# Computed Variants of a Nanobody Against an AraC-Family Transcriptional Regulator

## Sequences and site

The target is an AraC-family transcriptional regulator from Actinomycetes, possibly one domain of the full protein. The binder is a nanobody of 119 residues, and both chains are numbered sequentially as shown.

Target sequence: MWRQETGITPHQWLLTARINHARELLEVTDLGIEQIAAQSGLGTSTNLRARFRDTLGTTPSAYRRTFQETTMAGPQTRQK

Starting binder sequence: QVQLVESGGGLVQPGGSLRLSCAASGSTSSISAMGWYRQAPGEQRESVASMFSDGRTYYADSVKGRFTISRDNAKNTVALQMNSLKPEDTAVYYCHALQKRGILRSKYWGQGTQVTVSS

A model of the two together, with the target as the first chain:
Amino acid sequence: MWRQETGITPHQWLLTARINHARELLEVTDLGIEQIAAQSGLGTSTNLRARFRDTLGTTPSAYRRTFQETTMAGPQTRQK
Amino acid sequence: QVQLVESGGGLVQPGGSLRLSCAASGSTSSISAMGWYRQAPGEQRESVASMFSDGRTYYADSVKGRFTISRDNAKNTVALQMNSLKPEDTAVYYCHALQKRGILRSKYWGQGTQVTVSS
Repeated sequence: MWRQETGITPHQWLLTARINHARELLEVTDLGIEQIAAQSGLGTSTNLRARFRDTLGTTPSAYRRTFQETTMAGPQTRQK
Repeated sequence: QVQLVESGGGLVQPGGSLRLSCAASGSTSSISAMGWYRQAPGEQRESVASMFSDGRTYYADSVKGRFTISRDNAKNTVALQMNSLKPEDTAVYYCHALQKRGILRSKYWGQGTQVTVSS
């Protein structure tokens, strides 16, 4: 049974879950943006970009790049 | 801080099998994903397989149907069952973990374990 009191509808809850999964795929896989949109249930890269803009203020590609740069403060993982 | 320790690498003939294991220790609360990357000489590290806390899995196309990621019998441990191994699977395999604590997102890496597939 879904509760509407907090302003989160079943649709909004599902959308949030899909965005959270897309973030994880960006963080831990090499999947391209279109594949991530499909696998996270957001359908297209256009919709994925819109959701990232609306919820995170960035693009999926910029998000991945920033995450990799930010998390490199630990072990040196970008050595060539 | 999270420490990851891999085990199970080795030398195997084409068509053979290996099972990798990775155990997380330290401040392991809120690990939301664990999995494996690999890096062959002269190549960039590539994602192989990941297990998310909700049970979803990811596999690279090159390993689908041959590799299976699973949770081991211990908490915060994942295993990678590698079947039908090919020479192109030769690489150092690194365990990784994603930890989410509030707004913080941290990625940890193990030291790597060598897998060599050769006749």

Every structure and binding outcome below is a prediction drawn from modelled complexes of the two proteins; none is a measurement.

The modelled site joins helical target residues, among them His21, Arg23, Glu24, Leu25, Glu27, Val28 and Phe67, to a loop at Thr29, Asp30 and Leu31. It therefore offers greasy surface beside two acidic residues and a basic one. In the starting design, binder residues Phe52, Arg56 and Tyr58 of CDR2 and His96, Leu98, Lys100, Arg105 and Lys107 of CDR3 supply most of the contacts, helped by framework residues Tyr37 and Ser47.

## 1. Tyr58Phe and Leu98Ile

For the Tyr58Phe, Leu98Ile variant, we'd expect binding to be far weaker than the starting design's, which remains the best design so far. In that design, binder Tyr58 in CDR2 packs against target Thr29 and Leu31, while Leu98 in CDR3 packs against Glu27, Val28 and Phe67. The variant's model is too uncertain to show what replaces these contacts. Both changes are conservative, one removing a hydroxyl and the other reshaping an aliphatic side chain, so the contacts alone do not explain so large a predicted drop.

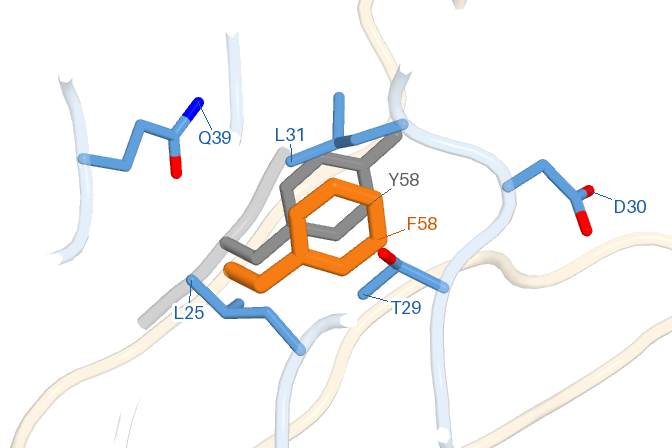
Close-up of Tyr58Phe near target residues Thr29, Asp30 and Leu31, with the old side chain gray, the new one orange and the target's residues blue. Dashes in these pictures mark polar contacts in a single prediction; the text goes by what most predictions agree on, which may be fewer bonds.

## 2. Arg56Gln, Tyr58Gln and Arg105Tyr

Predicted binding affinity following Arg56Gln, Tyr58Gln and Arg105Tyr turns out much lower, and the starting design is kept. There, binder Arg56 in CDR2 hydrogen-bonds to and packs on target His21, and Tyr58 covers Thr29 and Leu31. Arg105 in CDR3 forms a salt bridge with Glu27 and packs on Phe67, despite lying close to the like-charged Arg23. The new side chains have no reliable modelled placement. One likely factor is that tyrosine at position 105 cannot supply the positive charge that pairs with Glu27, though three changes arrive together.

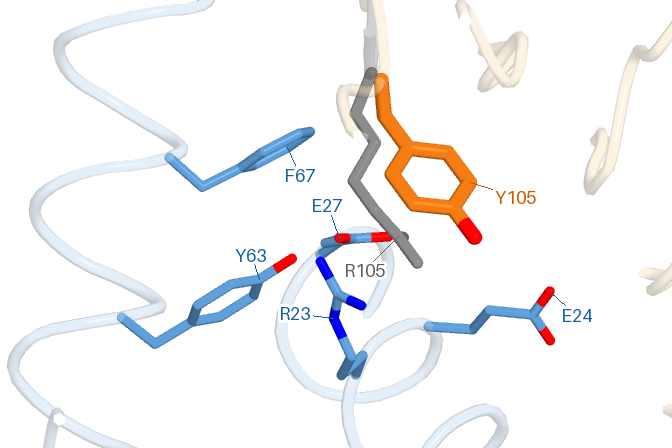
Close-up of Arg105Tyr, laid onto the earlier design's pose, near target residues Arg23, Glu27 and Phe67.

## 3. Tyr58Ser, Arg105Met and Ser106Asp

In the presence of Tyr58Ser, Arg105Met and Ser106Asp, binding to the target appears severely diminished in the predictions, so the starting design still stands. Binder Tyr58 again loses its aromatic ring, and Arg105 its charge. Ser106, also in CDR3, makes only marginal contact with target Thr71 beforehand. No dependable contacts can be read from the variant's model. Serine's small size and methionine's neutrality would plausibly weaken the contacts to Thr29 and Leu31 and to Glu27, but the separate effects cannot be told apart.

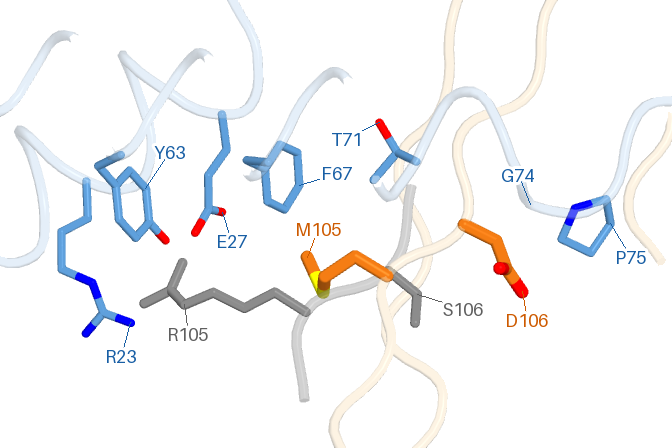
Close-up of Arg105Met and Ser106Asp near target residues Glu27, Phe67 and Thr71.

## 4. Arg56Phe, His96Trp and Lys107Tyr

Were the binder to take on Arg56Phe, His96Trp and Lys107Tyr, the predicted result would be an improvement in binding, and this variant becomes the best design so far. Binder residue 56 exchanges its contacts with target His21 for packing on Leu25 and Gln39. Residue 96 in CDR3 packs on Val28 both before and after. Residue 107, also in CDR3, trades a hydrogen bond to the backbone of Glu27 for one to Glu27 itself, and now packs on Glu27, Val28 and Phe67. The pose shifts too, with Leu98 moving onto Glu24. The added aromatic surface probably suits this greasy patch, although the three contributions remain unseparated.

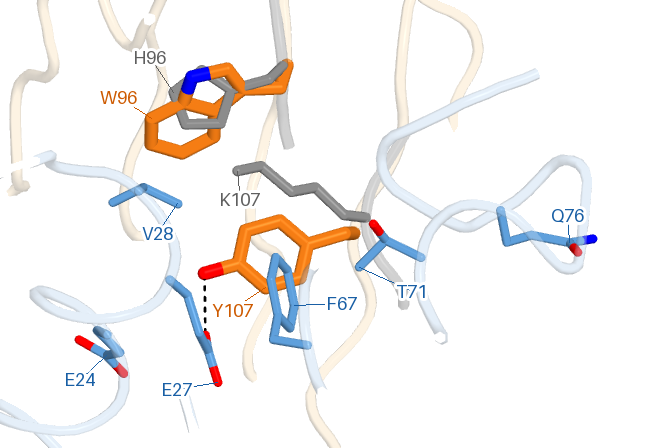
Close-up of Lys107Tyr and His96Trp near target residues Glu27, Val28 and Phe67.

## 5. Phe52Tyr and Arg105Glu

If the binder takes on Phe52Tyr and Arg105Glu, its engagement with the target will likely be badly impaired, and the design from trial 4 is retained. In it, binder Phe52 in CDR2 packs on target Leu25 and Val28, while Arg105 holds its salt bridge with Glu27. The variant's own contacts cannot be read with confidence. Reversing the charge at position 105 would be expected to set glutamate against Glu27, a plausible source of repulsion, but the part played by Phe52Tyr is unknown.

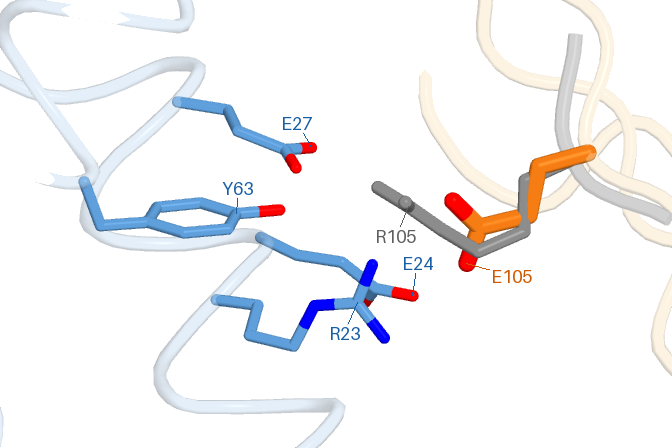
Close-up of Arg105Glu, laid onto the earlier design's pose, near target residues Arg23, Glu24 and Glu27.

## 6. Phe56Val, Tyr58Arg and Leu98Ser

Introducing Phe56Val, Tyr58Arg and Leu98Ser into the binder sharply decreased its predicted affinity for the target; the trial 4 design stays in place. Before the changes, binder Phe56 packs on target Leu25 and Gln39, Tyr58 packs on Thr29 and Leu31 and hydrogen-bonds to the backbone of Asp30, and Leu98 packs on Glu24. Afterwards no trustworthy arrangement emerges. Valine and serine are both smaller than the residues they replace, so lost packing is a reasonable inference for the set as a whole.

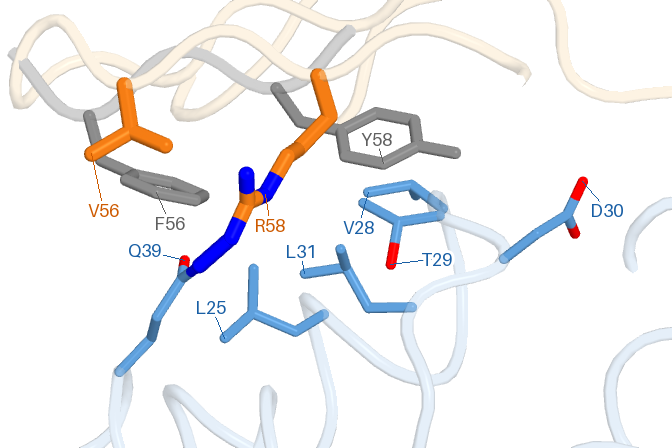
Close-up of Tyr58Arg and Phe56Val near target residues Leu25, Thr29, Asp30 and Leu31.

## 7. Ser30Gly and Ile103Ser

For the Ser30Gly, Ile103Ser variant, we'd expect binding to be about on par with that of the best design so far, which is not replaced. Binder Ser30 lies in CDR1 and Ile103 in CDR3, and neither has a lasting contact with the target before or after the change. Their distance from the modelled interface probably accounts for the small effect.

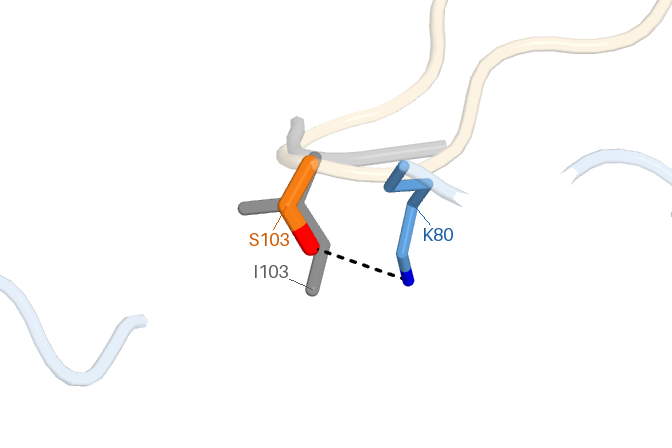
Close-up of Ile103Ser, with target residue Lys80.

## 8. Phe56Met and Lys100Tyr

Predicted binding affinity following Phe56Met and Lys100Tyr turns out far lower, and the trial 4 design is kept. Methionine at binder position 56 still packs on target Leu25 and Gln39. At position 100 in CDR3, lysine's salt bridge with Glu24 gives way to tyrosine packing on Asn20 and Arg23. The pose also shifts, and binder Ser47 loses its contacts with Thr29 and Asp30. Loss of the charge pair with Glu24 may contribute, but the paired changes prevent a firm assignment.

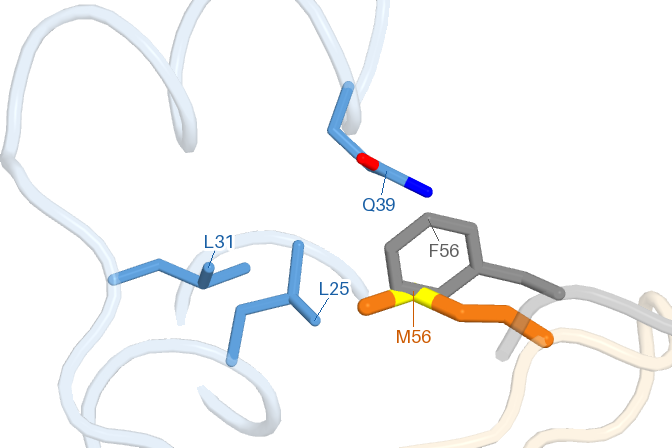
Close-up of Phe56Met near target residues Leu25, Leu31 and Gln39.

## 9. Ser30Gly and Asp54Trp

In the presence of Ser30Gly and Asp54Trp, binding to the target appears greatly enhanced in the predictions, and this variant becomes the best design so far. Binder residue 30 has no steady target contact either way. Asp54 in CDR2 only grazes target His21, whereas Trp54 packs on His21 and Leu25 and hydrogen-bonds to Glu24. Nearby, Phe52 gains packing on Glu24 and Thr29. Replacing a small acidic side chain with a large aromatic one, beside an acidic target residue, plausibly drives much of the gain, though no variant tests Trp54 alone.

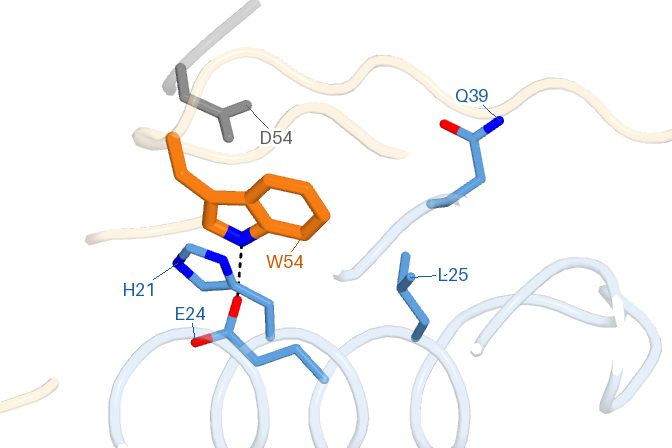
Close-up of Asp54Trp near target residues His21, Glu24 and Leu25.

## 10. Ser32Asn, Trp54Thr and Tyr107Val

Were the binder to take on Ser32Asn, Trp54Thr and Tyr107Val, the predicted result would be a large loss of binding, so the trial 9 design is carried forward. Binder Asn32 in CDR1 gains a hydrogen bond to target Glu24. Thr54, however, keeps none of tryptophan's steady contacts, and Val107 packs on Phe67 and Thr71 without the hydrogen bond to Glu27. The smaller side chains at 54 and 107 probably cost more than the new polar contact returns.

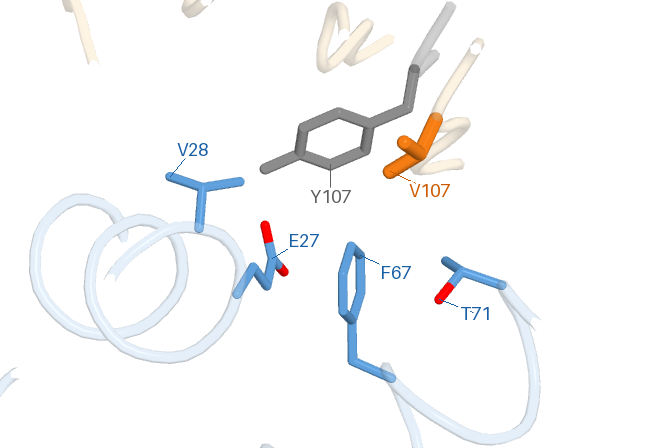
Close-up of Tyr107Val near target residues Glu27, Val28, Phe67 and Thr71.

## 11. Tyr58Ile and Leu98Phe

If the binder takes on Tyr58Ile and Leu98Phe, its engagement with the target will likely be heavily impaired, and the trial 9 design remains the reference. Ile58 keeps packing on target Leu31 but loses both Thr29 and the hydrogen bond to the backbone of Asp30. Phe98 gains ground, packing on Glu27 and Val28 as well as Glu24. The pose shifts, and binder Tyr37 and Arg45 leave Met72. Isoleucine cannot form a side-chain hydrogen bond, which may explain part of the decline.

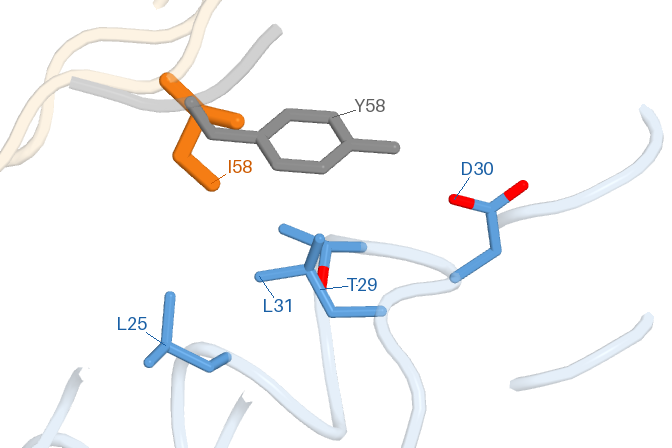
Close-up of Tyr58Ile near target residues Thr29, Asp30 and Leu31.

## 12. Phe56Ser, Arg105Asp and Tyr107Lys

Introducing Phe56Ser, Arg105Asp and Tyr107Lys into the binder greatly decreased its predicted affinity for the target, leaving the trial 9 design in place. Ser56 gives up phenylalanine's packing on target Leu25, Leu31 and Gln39. Asp105 pairs with Arg23 instead of Glu27, and now sits near Glu27 with the same charge. Lys107 hydrogen-bonds to the backbone of Glu27 and retains packing only on Phe67. Lost hydrophobic surface and a reversed charge are together a plausible cause.

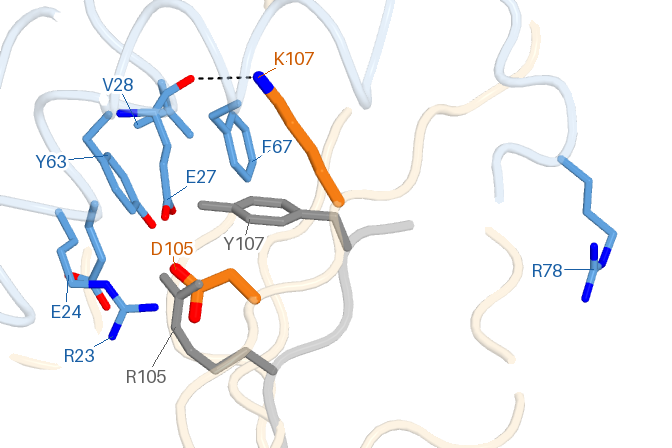
Close-up of Tyr107Lys and Arg105Asp near target residues Arg23, Glu27 and Phe67.

## 13. Lys100Arg and Arg105Gln

For the Lys100Arg, Arg105Gln variant, we'd expect binding to be weaker than that of the best design so far, which is kept. Binder Arg100 preserves the salt bridge with target Glu24 and adds one with Glu27, but lies close to the like-charged Arg23. Gln105 makes only marginal contacts where arginine had bridged to Glu27. The neutral side chain at 105 may be the weak point, since the charge pairing at 100 survives.

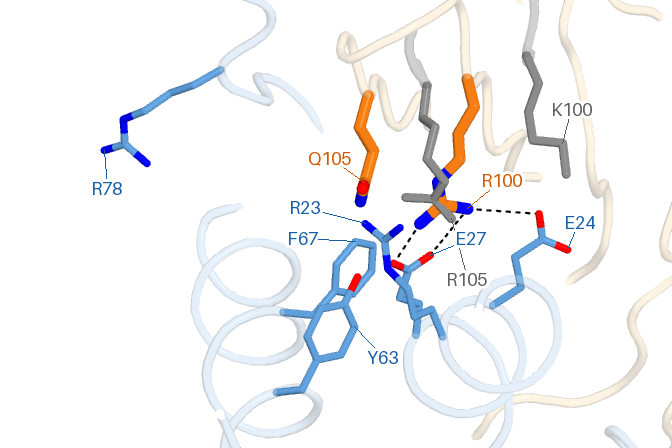
Close-up of Arg105Gln and Lys100Arg near target residues Arg23, Glu24 and Glu27.

## 14. Ser50Ile, Leu98Arg and Tyr107His

Predicted binding affinity following Ser50Ile, Leu98Arg and Tyr107His turns out lower, and the trial 9 design stays. In CDR2, binder Ser50 hydrogen-bonds to the backbone of target Val28; Ile50 packs on Val28 instead. Arg98 forms a salt bridge with Glu27, while His107 leaves Glu27, Val28 and Phe67 for Thr71 and Pro75. Ser47 also loses its contacts with Thr29 and Asp30. The new charge pair evidently does not offset the other losses in the model.

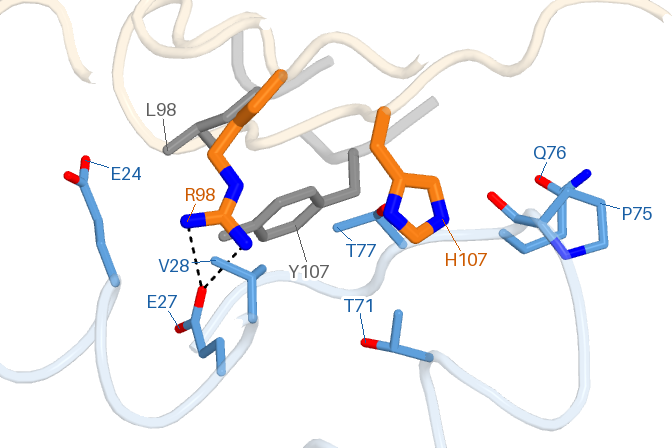
Close-up of Tyr107His and Leu98Arg near target residues Glu27, Val28, Thr71 and Pro75.

## 15. Trp54Ser and Tyr107Leu

In the presence of Trp54Ser and Tyr107Leu, binding to the target appears strongly diminished in the predictions, and the trial 9 design is retained. Ser54 has no steady target contact in place of tryptophan's packing on His21 and Leu25 and its hydrogen bond to Glu24. Leu107 still packs on Phe67, adding Thr71 and Met72, but cannot hydrogen-bond to Glu27 through its side chain. The loss of aromatic and polar contacts at both positions fits the decline.

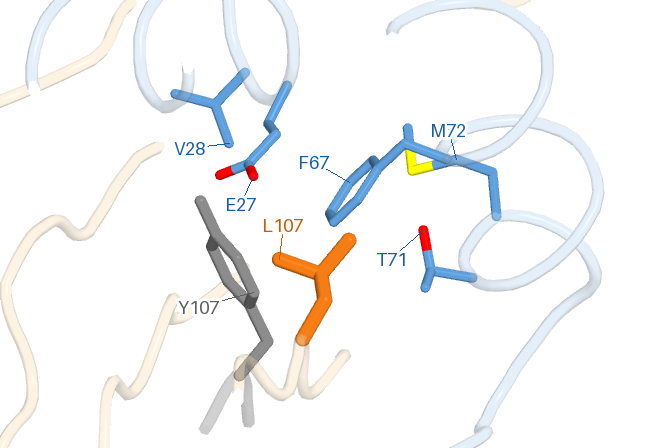
Close-up of Tyr107Leu near target residues Glu27, Val28, Phe67 and Thr71.

## 16. Trp54Ser, Phe56Tyr and Trp96His

Were the binder to take on Trp54Ser, Phe56Tyr and Trp96His, the predicted result would be a large loss of binding, and the trial 9 design is not displaced. Ser54 merely skims target His21. Tyr56 keeps Leu25 and Gln39 but loses Leu31, and His96 still packs on Val28. Removing tryptophan's large surface at 54 is the most visible loss, though the other two changes may also matter.

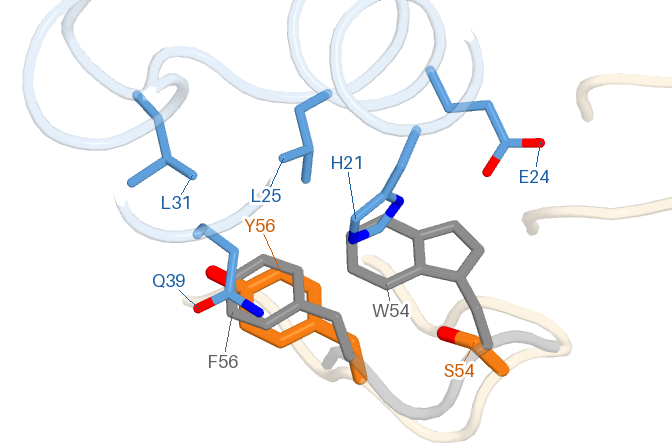
Close-up of Phe56Tyr and Trp54Ser near target residues His21, Glu24, Leu25 and Leu31.

## Final design and what the target wants

The overall best is the trial 9 design, predicted to bind far more strongly than the starting one. It carries Ser30Gly, Asp54Trp, Arg56Phe, His96Trp and Lys107Tyr.

Final binder sequence: QVQLVESGGGLVQPGGSLRLSCAASGSTSGISAMGWYRQAPGEQRESVASMFSWGFTYYADSVKGRFTISRDNAKNTVALQMNSLKPEDTAVYYCWALQKRGILRSYYWGQGTQVTVSS

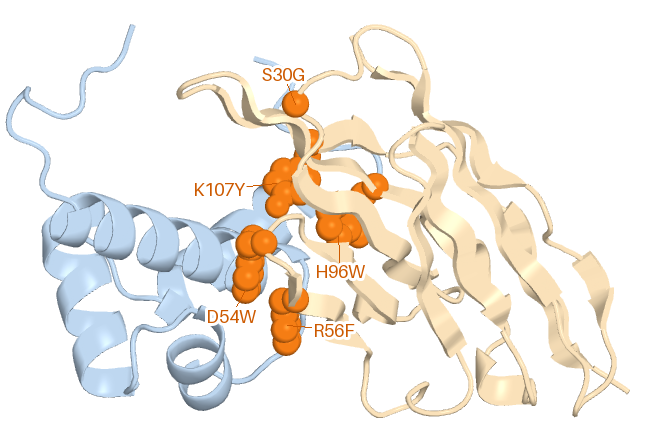
The whole final complex, with the target pale blue, the binder pale orange and the side chains that differ from the start shown as orange spheres.

The predictions favor a binder that lays aromatic side chains over the target's greasy surface and sets positive charges against its acidic residues. In CDR2, position 54 favors tryptophan, which reaches His21, Glu24 and Leu25; every variant replacing it with threonine or serine fares far worse. Position 56 favors phenylalanine against Leu25, Leu31 and Gln39, and position 58 favors tyrosine at Thr29, Asp30 and Leu31. No replacement tried at 58 is tolerated, not even phenylalanine.

In CDR3, arginine at 105 is favored for its pairing with Glu27: neutral and acidic replacements all accompany losses. Position 100 favors a positive charge facing Glu24, with lysine the safer choice. Tyrosine at 107 combines packing on Val28 and Phe67 with a hydrogen bond to Glu27, which valine, leucine and histidine do not reproduce. Leucine is best kept at 98, and tryptophan at 96 is favored less certainly, because histidine makes the same contact there.

What to avoid, then, is small side chains at 54 and 56, and acidic ones at 105. These lessons remain provisional, since every variant combines at least two changes and none isolates a single position.